# Side-chain replacements in a minibinder against a VapC family toxin

The target is a VapC family toxin of a type II toxin-antitoxin system, from a Euryarchaeota archaeon. Its sequence may represent one domain of the protein.

Target sequence: MPADPATRGLGGEPLEICIGEESQGKPRSRTRGRGLIEVLDTRFFIEHFFSSDPPVREATRNRIQELRRRKEGVVPLIVIAEFTDQACRFAGRREAEAKAEAIVESGLQIRPLDPTMAVAAGCLRCTNRHVPLADCIIATVADSLGGRVVSDDSHFKQLRGIRVSWL

The site is largely helical. One side presents His48, Phe49 and the basic residues Arg57, Arg61 and Arg68. The other runs from Arg94 to Gly107, with the acidic Glu101 and Glu105 beside Ala98, Ala102 and Ile103.

Starting binder, 74 residues: NPDDDDFVDALLDPDQSLEEIAAAIRRIERELARLAALAPQGLTPEQRARRARLGRLLGHAQRQYREKREAEQQ

This is the structural model for those sequences.
Amino acid sequence: MPADPATRGLGGEPLEICIGEESQGKPRSRTRGRGLIEVLDTRFFIEHFFSSDPPVREATRNRIQELRRRKEGVVPLIVIAEFTDQACRFAGRREAEAKAEAIVESGLQIRPLDPTMAVAAGCLRCTNRHVPLADCIIATVADSLGGRVVSDDSHFKQLRGIRVSWL
Amino acid sequence: NPDDDDFVDALLDPDQSLEEIAAAIRRIERELARLAALAPQGLTPEQRARRARLGRLLGHAQRQYREKREAEQQ
């Protein structure tokens, strides 16, 4: 059953009815390309560099390698800024800059915010006032690419139509 | 040594070995040399920004190498 594109913006997926879709909570497979684009949130890099749990660091390392090989990993440019700020608090400015620049050189696709996505993110924030603007931007990037957000941040679960998963 | 696949992993991997850091250093030096060979014809703004970033990453990688080597000698 066709869905109205205007109602499917960032929060429009609940109105979209796809052949074979079941109950809520199961993402519909509307993406038709190879594999699924994964948009890495700041939390991913914080855990990658600073988690004290070796299985977590192994999981993030393996995910970066696979996403880079498949060219399916995306880092929104705002994640670089947010990561640098948080890493600076953990380890100081020099270490934060080094790690942030390593992410830029990682082979993952660094995605700046274009005007269309900027407006969409603002609209998303307008209807979800408890969700930080940065998370709305990250979600908008993922939605525009037909991908999912990789994050353990519960804010993304509050955004209807946004696919999110963790390690 | 064919260390191309190690470049990004060594820069991002918090558990990297001395050998992995050394491979990253060699890869960064290769990329800087490639940019230096292009510089007489003029680098684009993007190429100049990358040269600056790679220079900073080289310094950090060299520091990581020295610190890890010294730690392993204890």

The binder meets the first side with helix 1 and the following loop, and the second mainly with helix 3. None of these binders has been made or assayed; all structures and binding effects are predictions. Each round modifies the working design, the best so far, and is compared with it. Replacements are always in the binder.

## Round 1: Asp9→Glu and Leu57→Glu

Binder Asp9 hydrogen-bonds to target Gln65 and forms a salt bridge with Arg68, while Leu57 rests against target Glu101, Ala102 and Glu105. The predicted effect of replacing both with glutamate is strongly unfavorable for binding. The variant cannot be placed reliably on the target. A carboxylate between the target's glutamates is a plausible cause, although the longer acid at position 9 may also contribute.

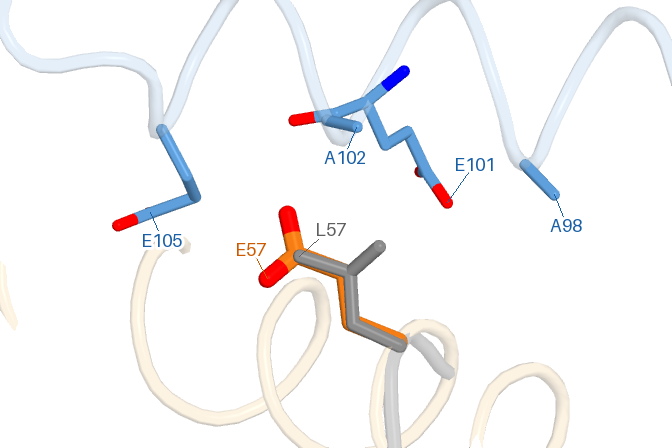
Leu57→Glu, laid onto the earlier pose near target Glu101, Ala102 and Glu105, with the old side chain gray, the new one orange and target residues blue. Only one of the repeated predictions is pictured each time, with dashes for its possible hydrogen bonds; the text goes by what most predictions agree on, which may be fewer bonds.

## Round 2: Leu12→Ile and Leu57→Tyr

Binder Leu12 lies against target Ile64, Ala102, Ile103 and Ser106, and makes a backbone hydrogen bond to His48; Leu57 covers Glu101, Ala102 and Glu105. If isoleucine and tyrosine take their places, binding is likely to be poorer. Ile12 loses target Ile103, Tyr57 only grazes Glu105, and the binder shifts. Either new shape may fit less closely than leucine.

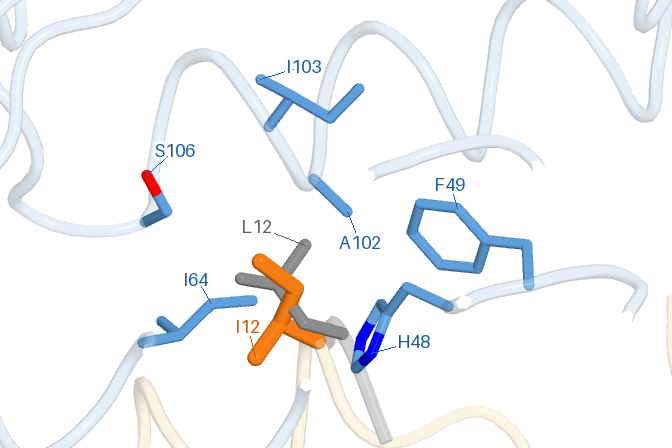
Leu12→Ile among target His48, Ile64, Ala102, Ile103 and Ser106.

## Round 3: Asp15→Gln

In the binder's loop, Asp15 forms a salt bridge with target Arg57. Asp15→Gln yields a binder predicted to hold the target more loosely. Glutamine hardly reaches Arg57, and binder Asp13 loses its close packing with target Arg61. A neutral amide seems a poor substitute for an acid beside these arginines.

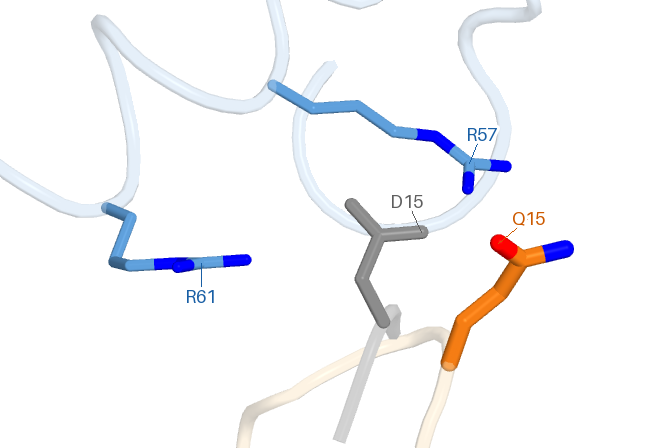
Asp15→Gln beside target Arg57 and Arg61.

## Round 4: Asp13→Asn

Binder Asp13, in the same loop, lies against target Arg61 and pairs with its charge. Asp13→Asn is expected to disfavor complex formation. Asparagine still touches Arg61, but the salt bridge is gone. Because the two side chains are nearly the same shape, the charge is probably what matters.

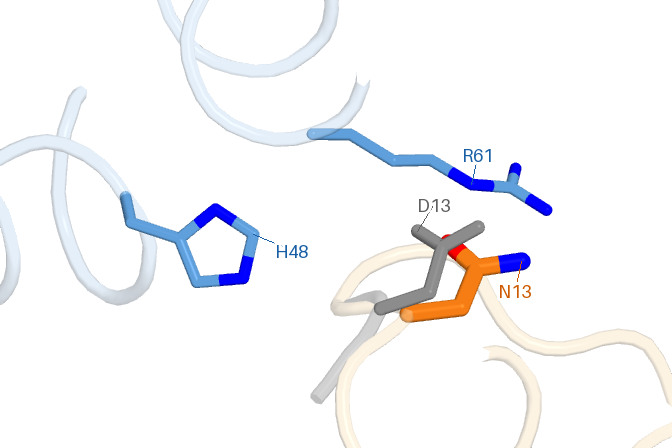
Asp13→Asn beside target His48 and Arg61.

## Round 5: Phe7→Ile

Phe7, in binder helix 1, just brushes target Glu105. The computed effect of Phe7→Ile is about neutral for binding. Isoleucine has no consistent target contact, and the binder shifts: its Asp5 gains contact with target Arg68, for example, while its Arg50 loses a salt bridge to Glu105. Such changes may roughly cancel, and Phe7 is retained.

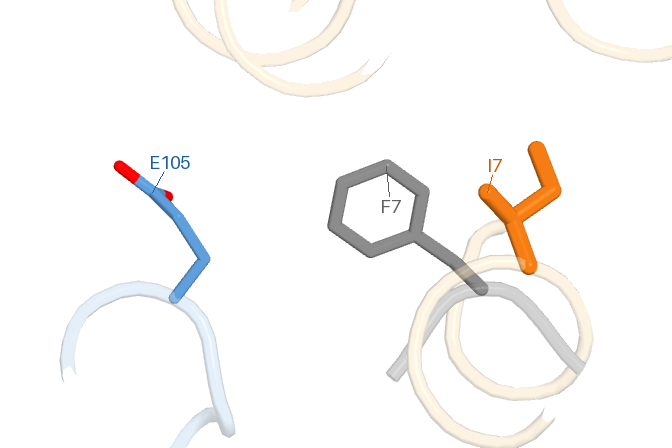
Phe7→Ile near target Glu105.

## Round 6: Asp9→Gln and Arg53→Met

Binder Asp9 engages target Gln65 and Arg68, and Arg53 lies along target Glu101, Val104 and Glu105, forming a salt bridge with the last. If glutamine and methionine are introduced here, binding is likely to be much poorer. No dependable binding mode emerges. Removing a charge pair from each side of the site could explain this, but the two losses cannot be weighed separately.

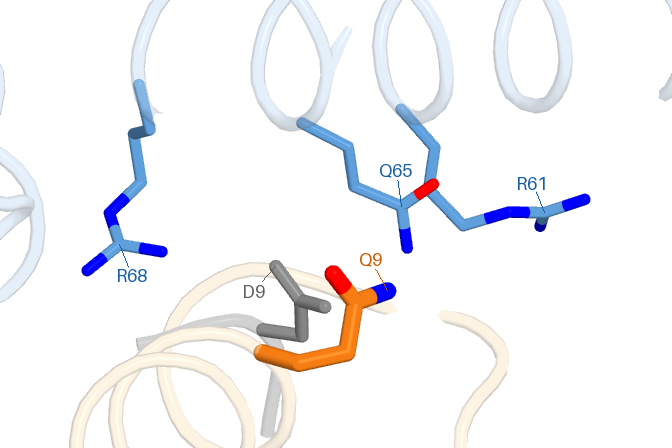
Asp9→Gln near target Arg61, Gln65 and Arg68.

## Round 7: Val8→Trp and Arg50→Val

Binder Val8 sits against target Ser106, and Arg50 contacts target Glu105 through a salt bridge. Val8→Trp with Arg50→Val gives a far looser binder in the prediction. Its position on the target is uncertain. Tryptophan may be too large for valine's space, and Val50 cannot pair with an acid; either could contribute.

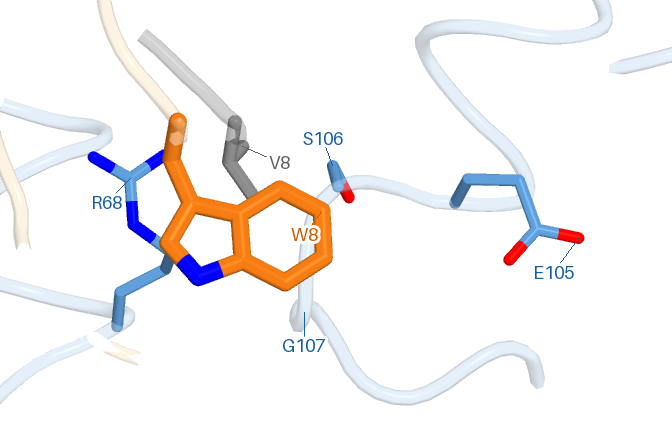
Val8→Trp near target Arg68, Glu105, Ser106 and Gly107.

## Round 8: Arg53→Gln and Arg63→Gln

Binder Arg53 pairs with target Glu105, whereas Arg63 lies near the like charge of target Arg94. Replacing both with glutamine is predicted to strongly disfavor complex formation. The model finds no convincing arrangement, so any relief of repulsion is evidently insufficient. Loss of Arg53 is shared with round 6, which suggests that it matters, though neither round isolates it.

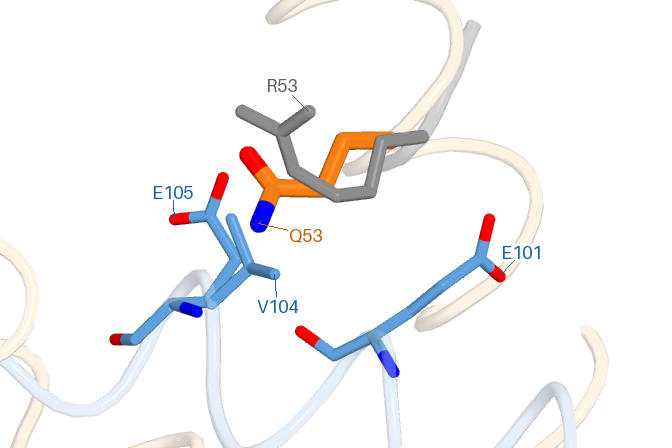
Arg53→Gln, laid onto the earlier pose beside target Glu101, Val104 and Glu105.

## Round 9: Pro14→Asp and Leu57→Lys

Binder Pro14 rests on target His48, and Leu57 on Glu101, Ala102 and Glu105. The modelled effect of Pro14→Asp with Leu57→Lys is highly unfavorable for binding. The complex has no well-defined geometry. Although lysine could complement the nearby glutamates, it may not reproduce leucine's compact nonpolar fit; losing proline could also loosen the loop.

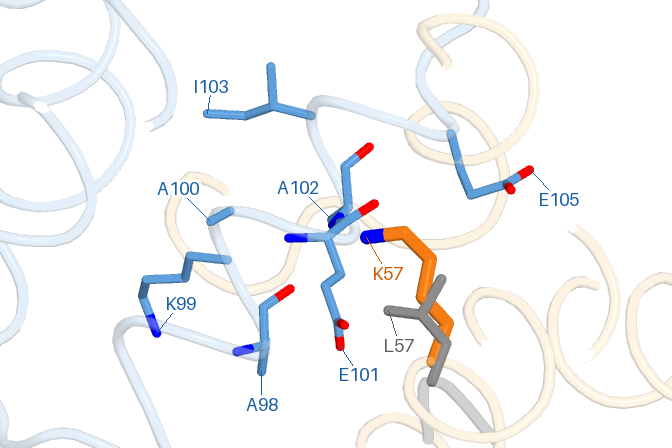
Leu57→Lys, laid onto the earlier pose near target Glu101, Ala102 and Glu105.

## Round 10: His60→Ile

His60, in binder helix 3, touches target Ala98. If His60→Ile is made, binding is likely to be better, and this variant becomes the working design. Isoleucine settles against target Glu101 and Ala102, where a nonpolar branch plausibly suits the alanine methyl and the glutamate's carbon chain.

The binder also shifts. Its Asp5 meets target Arg68, Arg53 hydrogen-bonds to the Glu105 backbone, and Arg56 leans on Glu105, while Arg50 gives up its salt bridge. Several of these changes appeared without benefit in round 5, which points to the isoleucine's own contacts.

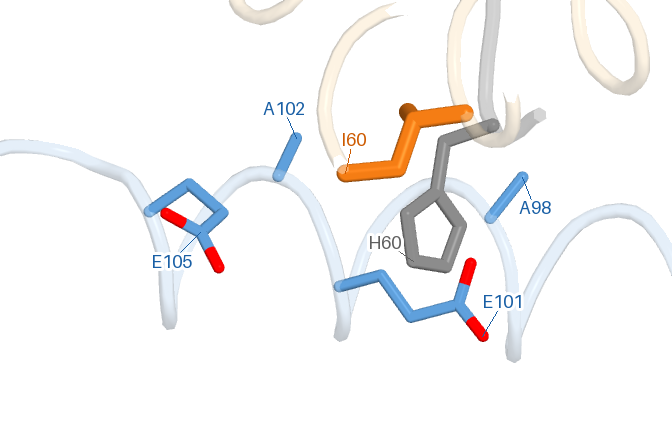
His60→Ile near target Ala98, Glu101 and Ala102, with the old binder laid onto the new pose.

## Round 11: Gln64→Met

One helical turn further on, binder Gln64 makes only glancing contact with target Ala98 and Ala102. Gln64→Met yields a binder computed to be tighter, and is carried forward. Methionine lies against target Ala98 and Lys99, and binder Val8 gains contact with target Glu105. The flexible nonpolar chain probably covers the alanine and the lysine's aliphatic stem better than an amide does.

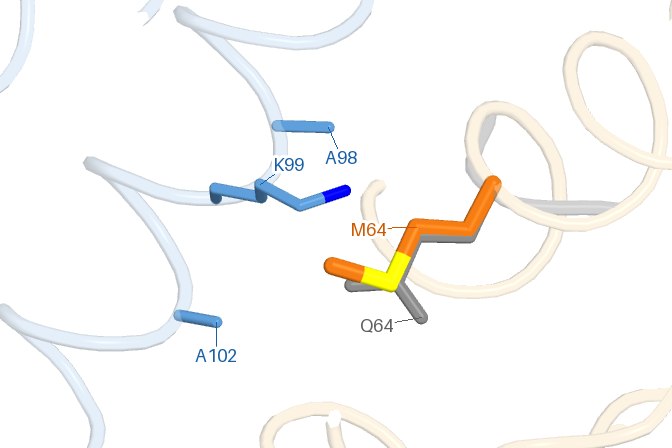
Gln64→Met beside target Ala98, Lys99 and Ala102.

## Round 12: Arg66→Ala and Glu67→Ile

Both binder residues face target Arg94: Arg66 brings a like charge close to it, and Glu67 lies against it in a salt bridge. The paired replacement likely favors complex formation, and both changes join the working design. Ala66 scarcely touches Arg94, while Ile67 keeps close contact without the charge pair. Reduced repulsion, nonpolar packing or both may outweigh the lost bridge.

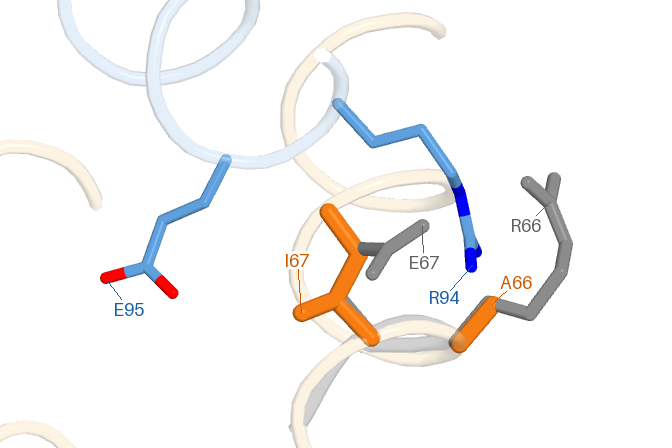
Arg66→Ala and Glu67→Ile near target Arg94 and Glu95.

## Round 13: Asp5→Asn

Binder Asp5 now touches target Arg68 and forms a salt bridge with it. The predicted effect of Asp5→Asn is essentially neutral for binding, so aspartate stays. Asparagine keeps the contact but not the bridge. Unlike the same replacement at position 13, this costs little, perhaps because binder Asp9 also pairs with Arg68.

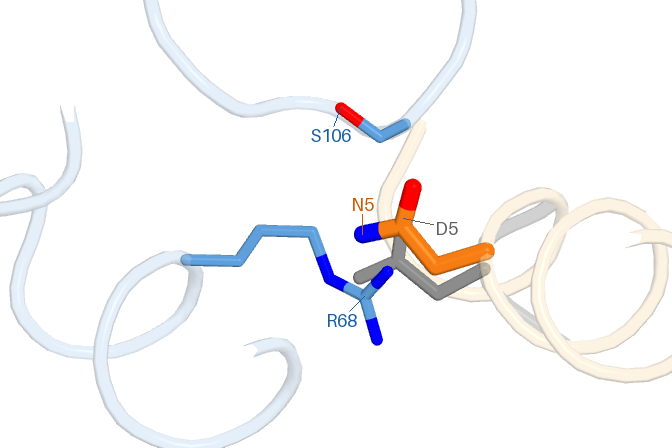
Asp5→Asn near target Arg68 and Ser106.

## Round 14: Arg69→Ala

Arg69, late in binder helix 3, has no persistent contact with the target. If Arg69→Ala is made, binding is likely to be comparable. Alanine makes no lasting contact either, consistent with a position outside the interface, and the replacement is not adopted.

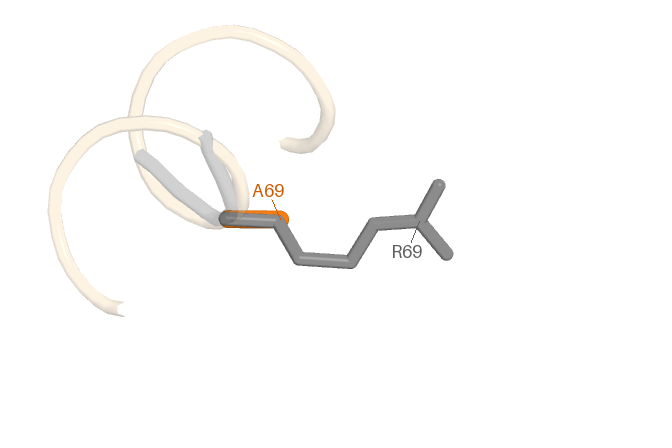
Arg69→Ala, with no target residue close enough to be drawn.

## Round 15: Asp13→Phe and Ile67→Thr

Binder Asp13 pairs with target Arg61, and Ile67 rests on target Arg94. Asp13→Phe with Ile67→Thr produces a much looser binder in the model. Phenylalanine touches target His48, Arg61, Ile64 and Gln65, and threonine contacts Glu95 instead of Arg94. Both binder Asp13 and Asp15 lose their salt bridges to Arg61, and Asp9 loses contact with Gln65. As in round 4, leaving Arg61 without its acidic partner is a likely cost, here despite broader contact, though the threonine may share responsibility.

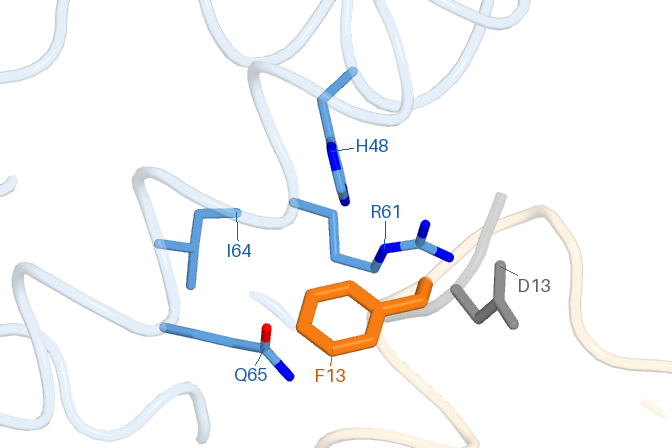
Asp13→Phe among target His48, Arg61, Ile64 and Gln65.

## Round 16: Ala71→Lys

Ala71, near the binder's C-terminus, makes no regular contact with the target. Ala71→Lys likely leaves complex formation about the same, and is not kept. Lysine does form a salt bridge with target Glu95, but an exposed pair at the rim may gain little over contact with water.

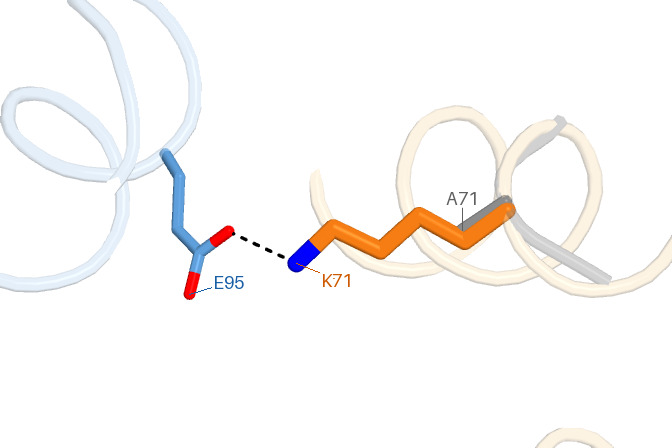
Ala71→Lys near target Glu95.

## Round 17: Glu31→Arg

Glu31, in binder helix 2, has no sustained contact with the target. The computed effect of Glu31→Arg is unfavorable for binding, so glutamate remains. Arginine does not engage the target either, and the contacts do not explain the result.

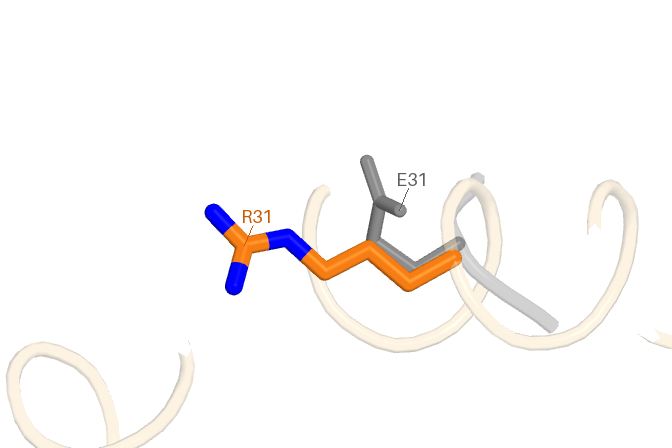
Glu31→Arg, with no target residue near enough to be shown.

## The final design

The best design overall is that of round 12, carrying His60→Ile, Gln64→Met, Arg66→Ala and Glu67→Ile. It is predicted to bind far better than the starting design, with a confidently modelled interface.

Final sequence: NPDDDDFVDALLDPDQSLEEIAAAIRRIERELARLAALAPQGLTPEQRARRARLGRLLGIAQRMYAIKREAEQQ

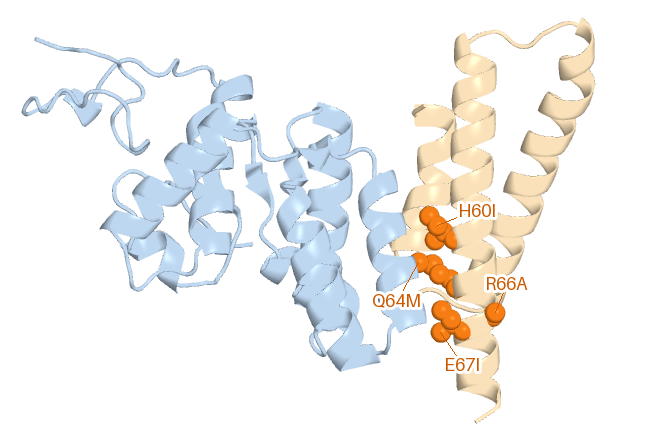
The whole final complex, with the target pale blue, the binder pale orange and side chains that differ from the start as orange spheres.

## What the target wants from a binder

On the basic side, the predictions favor binder acids: Asp13 and Asp15 facing target Arg61 and Arg57, and probably Asp9 facing Arg68. The charge of Asp5 is dispensable. Between the two sides, binder Val8, Leu12 and Pro14 provide compact nonpolar contacts, and binder Arg53 and Arg56 pair with target Glu105 beside Leu57. Of these, positions 8, 9, 12, 14, 53 and 57 are varied only in pairs and position 56 not at all, so their individual importance is inferred.

Further along helix 3, the predictions favor nonpolar side chains even opposite charged target residues: Ile60 against Glu101 and Ala102, Met64 against Ala98 and Lys99, and Ala66 with Ile67 near Arg94. In the final model, binder Arg63 and Glu70 flank these contacts with salt bridges to target Glu101 and Arg94.

The predictions argue against neutralizing the loop aspartates or reversing the charge of Glu31, and more tentatively against removing Arg53, adding bulk at position 8, or placing a charged or aromatic residue at position 57. An extra salt bridge at the rim brings no clear predicted benefit.